The target is a lipocalin-like domain-containing protein from Myroides.

Target sequence: MRKTLYVLLFSFLALGMSSCKEQEATEKFEIENLVGTWELSSTKTYDREAKFIEQIFPSDDYGCGLMTWTYTTDKIDILQFVGKDENGNCLEEIVGLNYTLQNNNINTLDELGIEDKMLITNLTNNELVVMVSLPNPVKEDANSIKYTEISYKRIK

Starting minibinder sequence: MFFFLFRFALMQSKPSEPFIYPAGTARSPDGRIYRVYLVRRDGEYEIVKVPEEEAEEYVEEFRRA

Backbone model:
Amino acid sequence: MRKTLYVLLFSFLALGMSSCKEQEATEKFEIENLVGTWELSSTKTYDREAKFIEQIFPSDDYGCGLMTWTYTTDKIDILQFVGKDENGNCLEEIVGLNYTLQNNNINTLDELGIEDKMLITNLTNNELVVMVSLPNPVKEDANSIKYTEISYKRIK
Amino acid sequence: MFFFLFRFALMQSKPSEPFIYPAGTARSPDGRIYRVYLVRRDGEYEIVKVPEEEAEEYVEEFRRA
């Protein structure tokens, strides 16, 4: 009856409108959502065939906190704790990187001129996940790590 | 490389010096826990996994060598 005809026409028009493929495009992550402080929560390692090797969880060996990465619009500060002094004060190291964001890749440059690239695979208000491809596994591989998936949680 | 996360701690030491850094923990499929260390010896980097109960002795022996 008329219901069947409208359903067909409506379905055809809906498909046409759904052909606006903007929703099928890879999600574009924004620097605005990257800005803040991110605490390392885990890494997953993979071999050259992308087979999972293991998941490694950071440990707070000094009781000072875990590694953090703090992003501004163009810089990253990486904070690590390396020990305690005689009075029990935490000793920290901070290293700065410059970065840009292009095609969901965070491109970093350190003080020695070494460049790295991290692909953002997820970025929400509270989670940052990046994938890093390592350039040169040693000749023999067995358990050579080729990819590292690094997960962070936002703390600021 | 896994070293990407921890190379900056290494920059605070001379490349020729032995270096050991606690990189975290990992769990085998049977539930055994081991400590993961980033080790530099003779200018080469290595990931070393040590059973949790043996980790203290391993670090002490590394530092004595």

Every structure and outcome here is a computed prediction, not a laboratory measurement.

## Variant 1: positions 5, 7 and 22

The binder takes three replacements: L to Y at position 5, R to N at 7 and P to E at 22. Predicted affinity decreases sharply from the parent, the best design so far, and no reliable pose emerges. In the parent, L5 rests against target L40, M67 and I150, R7 forms salt bridges with target D110 and D116, and P22 lies against target D61. Asparagine cannot form those bridges, and glutamate may repel D61.

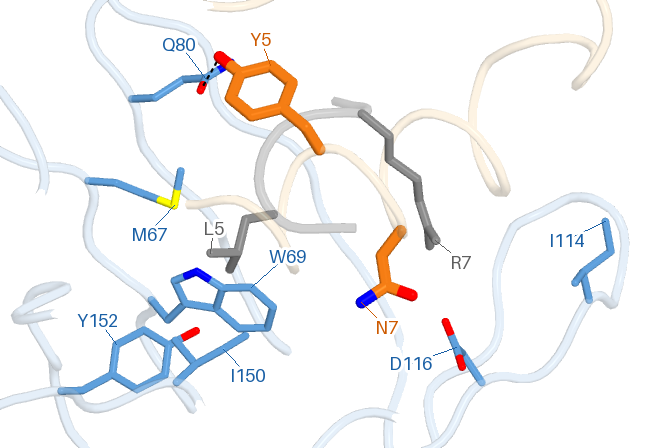
L to Y at 5 and R to N at 7 near target M67, D116 and I150, with old side chains gray, new ones orange and target residues blue. Here and below, any dashes link polar atoms that lie close in one sampled model; only those that persist from model to model count as bonds in the text.

## Variant 2: positions 5 and 21

With L to F at position 5 and Y to L at 21, the design is predicted to bind more weakly. Its placement is uncertain. Leucine lacks the hydroxyl with which binder Y21 hydrogen-bonds to target Q80, a possible cost that cannot be separated from the added bulk at 5.

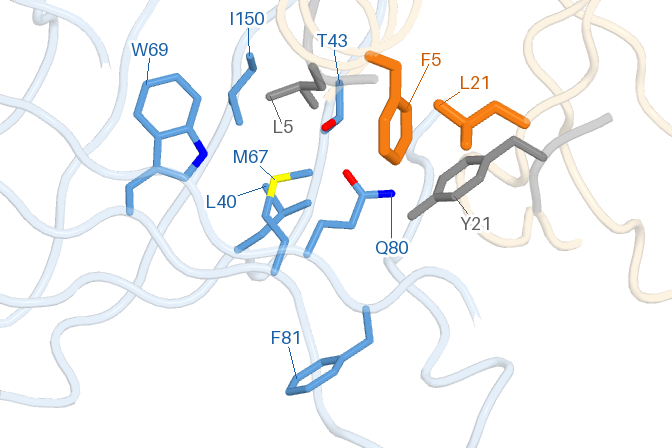
L to F at 5 and Y to L at 21, with target L40, M67, Q80 and I150.

## Variant 3: positions 2, 23 and 24

Combining F to R at position 2, A to F at 23 and G to V at 24 is far inferior by the score. Binder F2 had leaned on target I56, A23 had grazed it, and G24 had skimmed the target from I56 to S59. Larger side chains may crowd this strand, though there is no trustworthy pose to check.

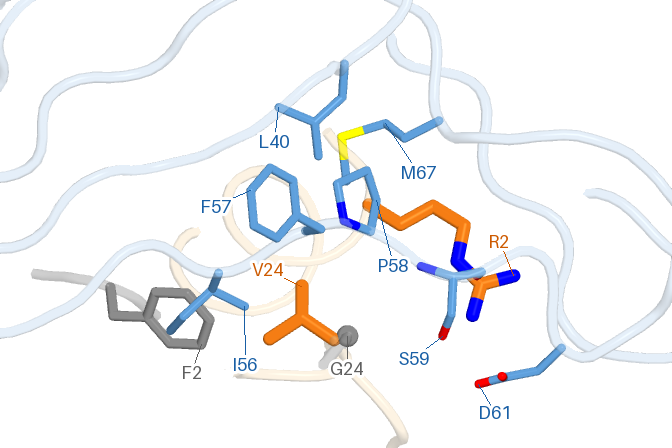
F to R at 2 and G to V at 24, laid onto the parent's pose beside target I56 to S59.

## Variant 4: positions 6, 9 and 26

Next come F to H at position 6, A to D at 9 and A to K at 26. Predicted affinity decreases steeply, leaving the pose unresolved. The binder trades F6's nonpolar contact with target M67 for a more polar ring, and puts charges where alanines brushed target Q80 and E54 to I56. Any of these could be responsible.

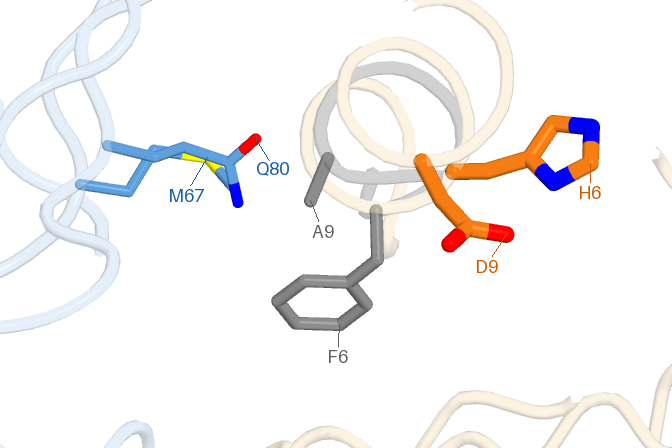
F to H at 6 and A to D at 9, laid onto the parent's pose near target M67 and Q80.

## Variant 5: positions 2, 11 and 12

This variant carries F to D at position 2, M to R at 11 and Q to R at 12. It is predicted to bind more tightly and becomes the parent. Binder R11 exchanges methionine's contact with target L112 for packing on V95 and a salt bridge to E111. Binder R12 turns a hydrogen bond with target E93 into a salt bridge.

Positive charge plausibly suits this acidic patch, even though binder R7 loses its bridge to target D110. Binder D2 only grazes target L134, and its share of the gain is unknown.

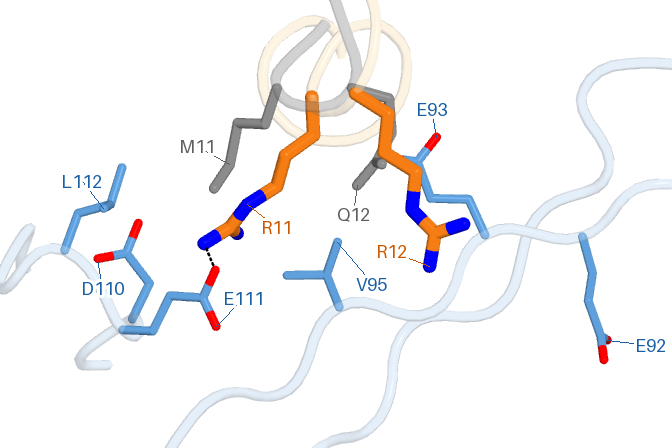
M to R at 11 and Q to R at 12, with target E93, V95, E111 and L112.

## Variant 6: positions 11, 12 and 35

After R to N at position 11, R to D at 12 and R to K at 35, predicted affinity decreases. Binder K35 keeps arginine's links to target S59 and D61. However, N11 and D12 lose the salt bridges to target E111 and E93, which points to the helix's lost positive charge as the likelier cause.

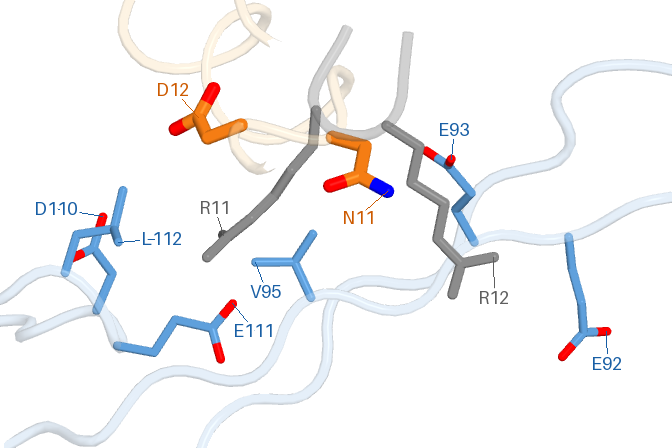
R to N at 11 and R to D at 12, with target E93, V95 and E111.

## Variant 7: position 49

A single replacement, K to R at position 49, is superior by the score and is carried forward. Both residues form a salt bridge with target E54. Elsewhere, binder Y34 gains a hydrogen bond to that glutamate, and binder A26 settles against target I56. Arginine's broader charged group may help seat the binder's sheet.

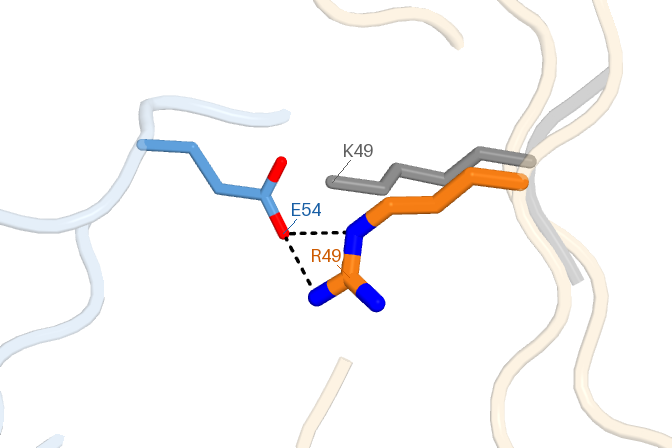
K to R at 49, with target E54.

## Variant 8: positions 5 and 45

Pairing L to F at position 5 with Y to F at 45 leaves predicted affinity about the same, so the parent stays. The pose shifts: binder F5 retains target M67, leaves I150 and reaches I78, Q80 and V95. Binder F4 and F8 lose contact with target I150 and W69, respectively, perhaps offsetting the gains. Neither residue at 45 makes steady contact.

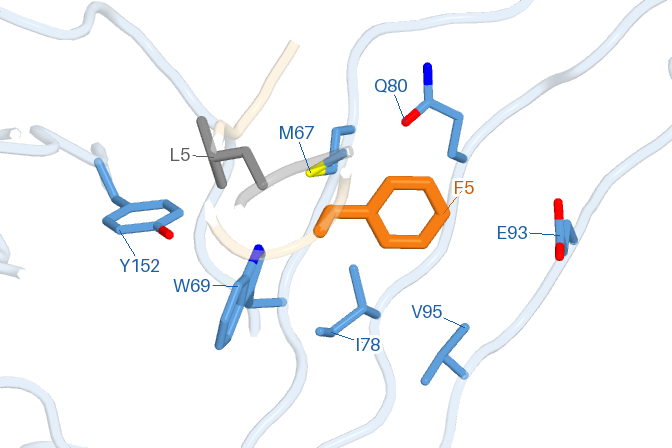
L to F at 5, with target M67, I78, Q80 and V95.

## Variant 9: positions 2, 25 and 26

The replacements are D to H at position 2, T to D at 25 and A to Y at 26. The design is predicted to bind far more weakly and has no dependable pose. In the parent, D2 hydrogen-bonds to target T148, T25 pairs backbone to backbone with target F57, and A26 sits against target I56. Aspartate is a poor strand former and might unsettle that pairing.

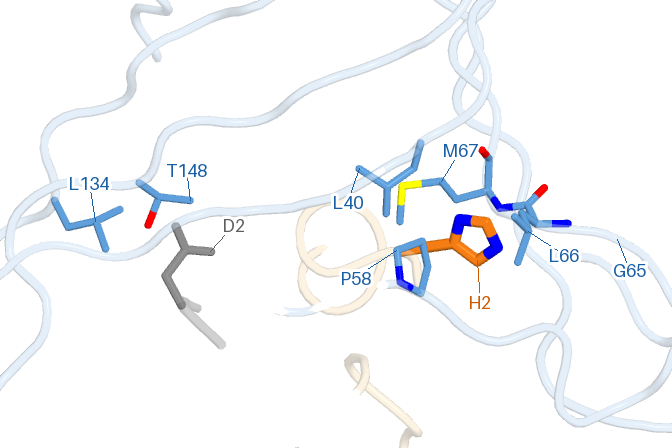
D to H at 2, laid onto the parent's pose near target L40, M67, L134 and T148.

## Variant 10: positions 4, 5 and 26

Predicted affinity decreases with F to R at position 4, L to I at 5 and A to S at 26. Binder F4 had nestled among target W69, D116, M118, V132 and I150, whereas R4 keeps only D116, through a salt bridge. Binder I5 swaps target I150 for W69, and S26 hydrogen-bonds to target E54. The new polar bonds apparently do not repay the lost hydrophobic packing.

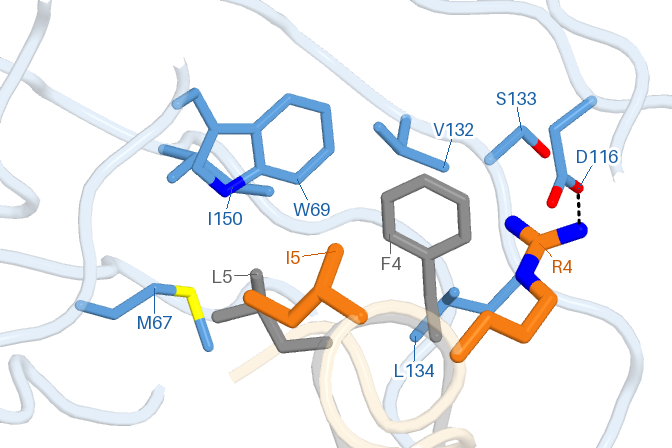
F to R at 4 and L to I at 5, with target M67, W69, D116, V132 and I150.

## Variant 11: positions 4, 7 and 24

Here F to D at position 4 joins R to L at 7 and G to L at 24. The result is much inferior by the score, with no credible pose. The binder puts an acid in F4's largely nonpolar pocket, gives up R7's salt bridges to target D110 and D116, and adds bulk near target F57. Each is a plausible liability.

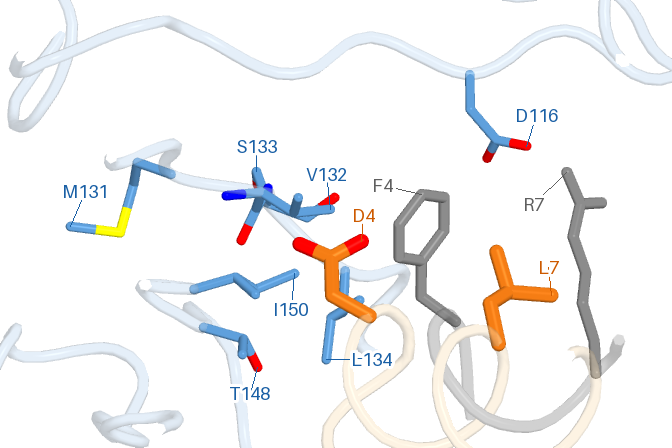
F to D at 4 and R to L at 7, laid onto the parent's pose near target D116, V132 and I150.

## Variant 12: position 26

On its own, A to L at position 26 makes predicted affinity decrease sharply. No convincing pose is found. Binder A26 fits against target I56, and leucine may be too large for that spot as this parent sits.

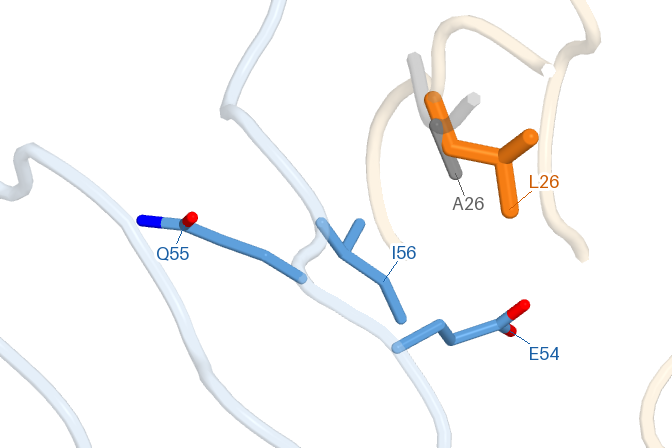
A to L at 26, with target E54, Q55 and I56.

## Variant 13: position 8

With F to Y at position 8, the design is predicted to bind about as tightly as the parent, which is retained. The binder's ring still meets target I78, V95 and L97. It gains a hydrogen bond to target D116 but loses the W69 contact and a backbone hydrogen bond with Q80, seemingly an even trade.

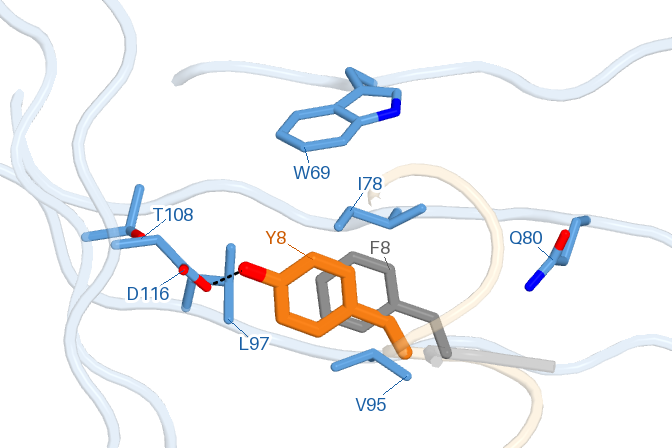
F to Y at 8, with target W69, I78, V95, L97 and D116.

## Variant 14: positions 5, 8 and 26

Three familiar replacements come together: L to F at position 5, F to Y at 8 and A to L at 26. Predicted affinity increases greatly, making this the new parent. The binder shifts, bringing F5 against target M67, I78 and V95, Y8 against target V95 and D110, and L26 against target E54. Binder D2 now touches target L40 and M67 and hydrogen-bonds to W69, while binder Y21 releases target Q80.

None of these replacements had brought an improvement before. The shifted pose may give L26 the room it lacked, so the gain belongs to the combination.

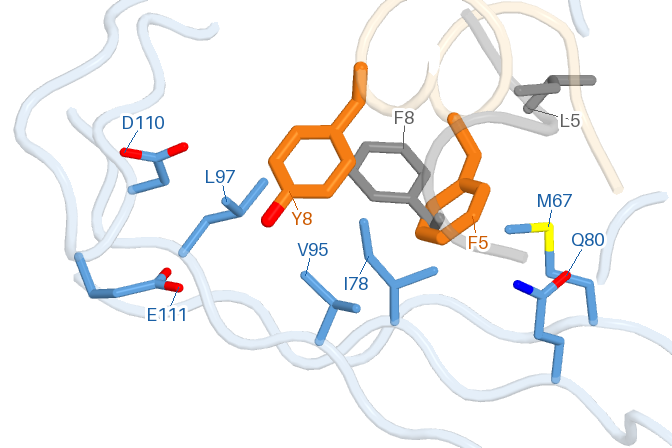
L to F at 5 and F to Y at 8, with target M67, I78, V95 and D110.

## Variant 15: positions 4 and 8

Making F to R at position 4 and Y to V at 8 yields a design predicted to bind much more weakly. Its pose is uncertain. Binder F4 had contacted target W69, T108, D116, M118 and V132, and Y8 had covered target V95 and D110. Every variant placing a charge at 4 fares poorly, suggesting that this pocket prefers a hydrophobic group.

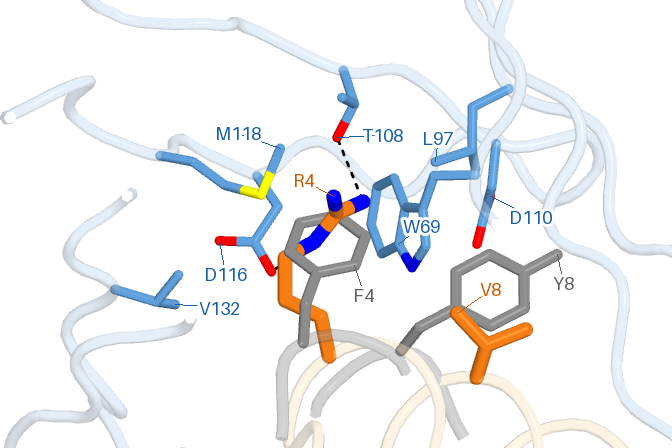
F to R at 4 and Y to V at 8, with target W69, D110, M118 and V132.

## Variant 16: positions 5 and 8

The pair F to S at position 5 and Y to L at 8 is superior by the score and takes over as parent. Binder S5 only brushes target M67, W69 and I78, and L8 likewise skims target V95, L97 and their neighbors. These lighter contacts do not explain the gain. Smaller side chains may let the helix settle differently: binder R11 gains a hydrogen bond to target E115's backbone, R12 meets target I114, and Y45 reaches target L134.

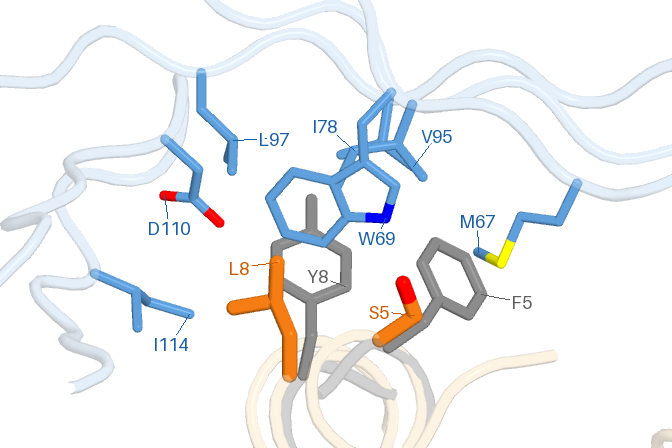
F to S at 5 and Y to L at 8, with target M67, W69, I78, V95 and L97.

## Variant 17: position 3

Predicted affinity decreases markedly with F to M at position 3, and the binder has no reliable placement. Binder F3 sits among target T43, I56, L134, I145 and T148. Methionine is also hydrophobic, so the pocket probably depends on the ring's broad, rigid shape.

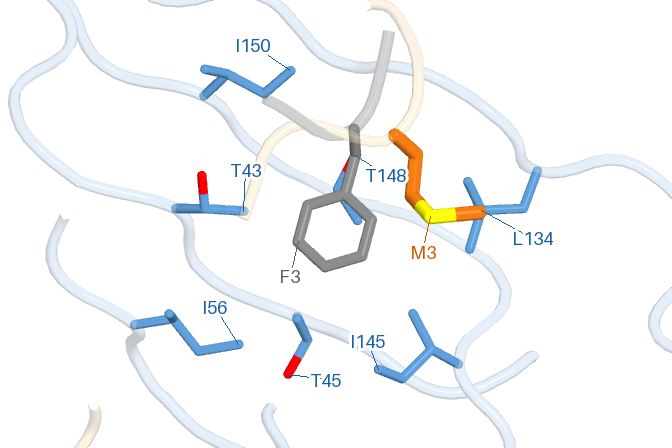
F to M at 3, with target T43, I56, L134, I145 and T148.

## Variant 18: positions 24, 44 and 49

A variant with G to Q at position 24, E to D at 44 and R to D at 49 is far inferior by the score. No firm pose results. Binder R49 had bridged to target E54 and hydrogen-bonded to N143's backbone, and aspartate would likely repel E54. Shortening binder E44, which touches target V138, or enlarging G24 could also contribute.

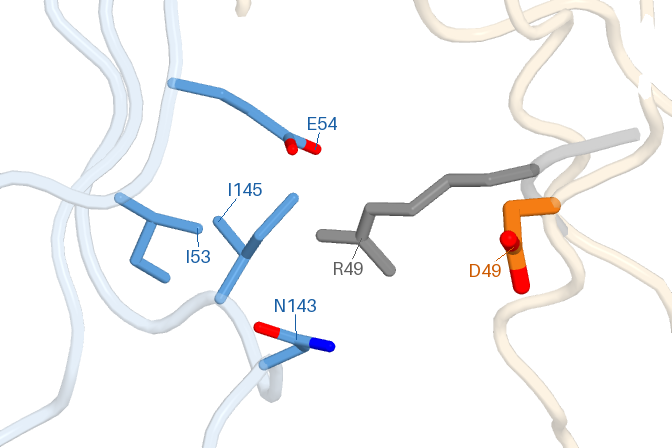
R to D at 49, laid onto the parent's pose near target E54 and N143.

## Variant 19: position 23

With A to L at position 23, the design is predicted to bind far more weakly. Binder A23 grazes target I56, F57 and P58, while leucine grazes only I56. Farther away, binder D2 loses packing on target W69, and R7 loses its contacts with target K117 and V132. The added bulk may nudge the whole binder out of position.

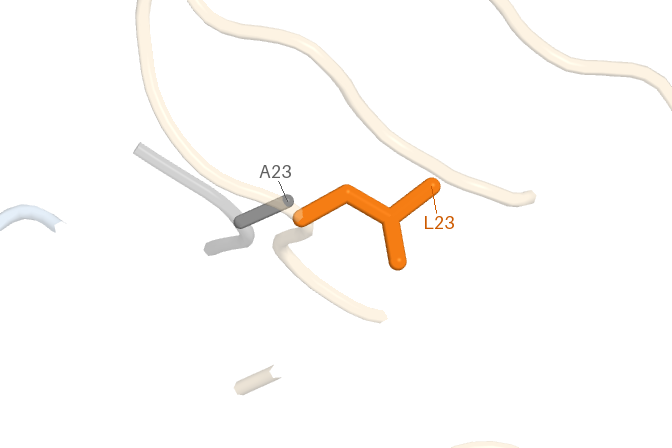
A to L at 23, with no target residue close enough to be drawn.

## What the predictions favor

The best design overall is variant 16, predicted to bind far more tightly than the start. It differs by D2, S5, L8, R11, R12, L26 and R49.

Final sequence: MDFFSFRLALRRSKPSEPFIYPAGTLRSPDGRIYRVYLVRRDGEYEIVRVPEEEAEEYVEEFRRA

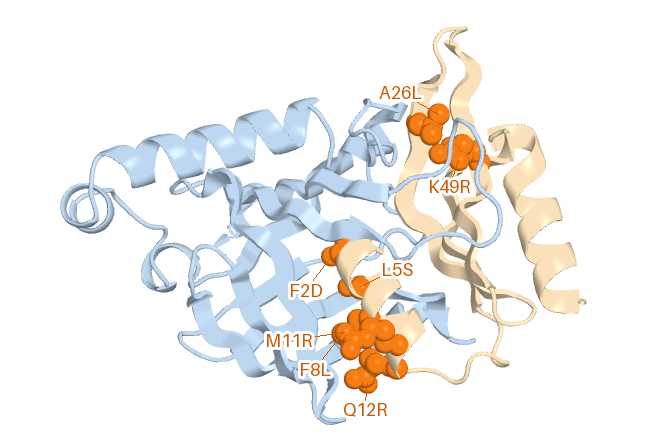
The final complex, with the target pale blue, the binder pale orange and side chains that differ from the start as orange spheres.

The predictions favor two aromatic anchors on the binder's first helix: F3 against target I56, L134 and I145, and F4 against target W69, M118 and V132. Beside them, binder D2 hydrogen-bonds to target W69 and Y152.

The target's acidic surface favors arginine. Binder R7 and R11 pair with target D116, R12 with D110 and E111, R35 with D61, and R49 with E54. Along the sheet, binder T25 makes backbone hydrogen bonds with target F57, V36 rests on target I56, and Y45 covers target L134, P135 and P137.

The results argue against methionine at binder position 3, charge at 4, loss of the arginines' positive charge, and bulk at 23 or 24, although only 3 and 23 rest on single replacements. Positions 5, 8 and 26 are best chosen together, since the side chain favored at each appears to depend on the others and on the pose.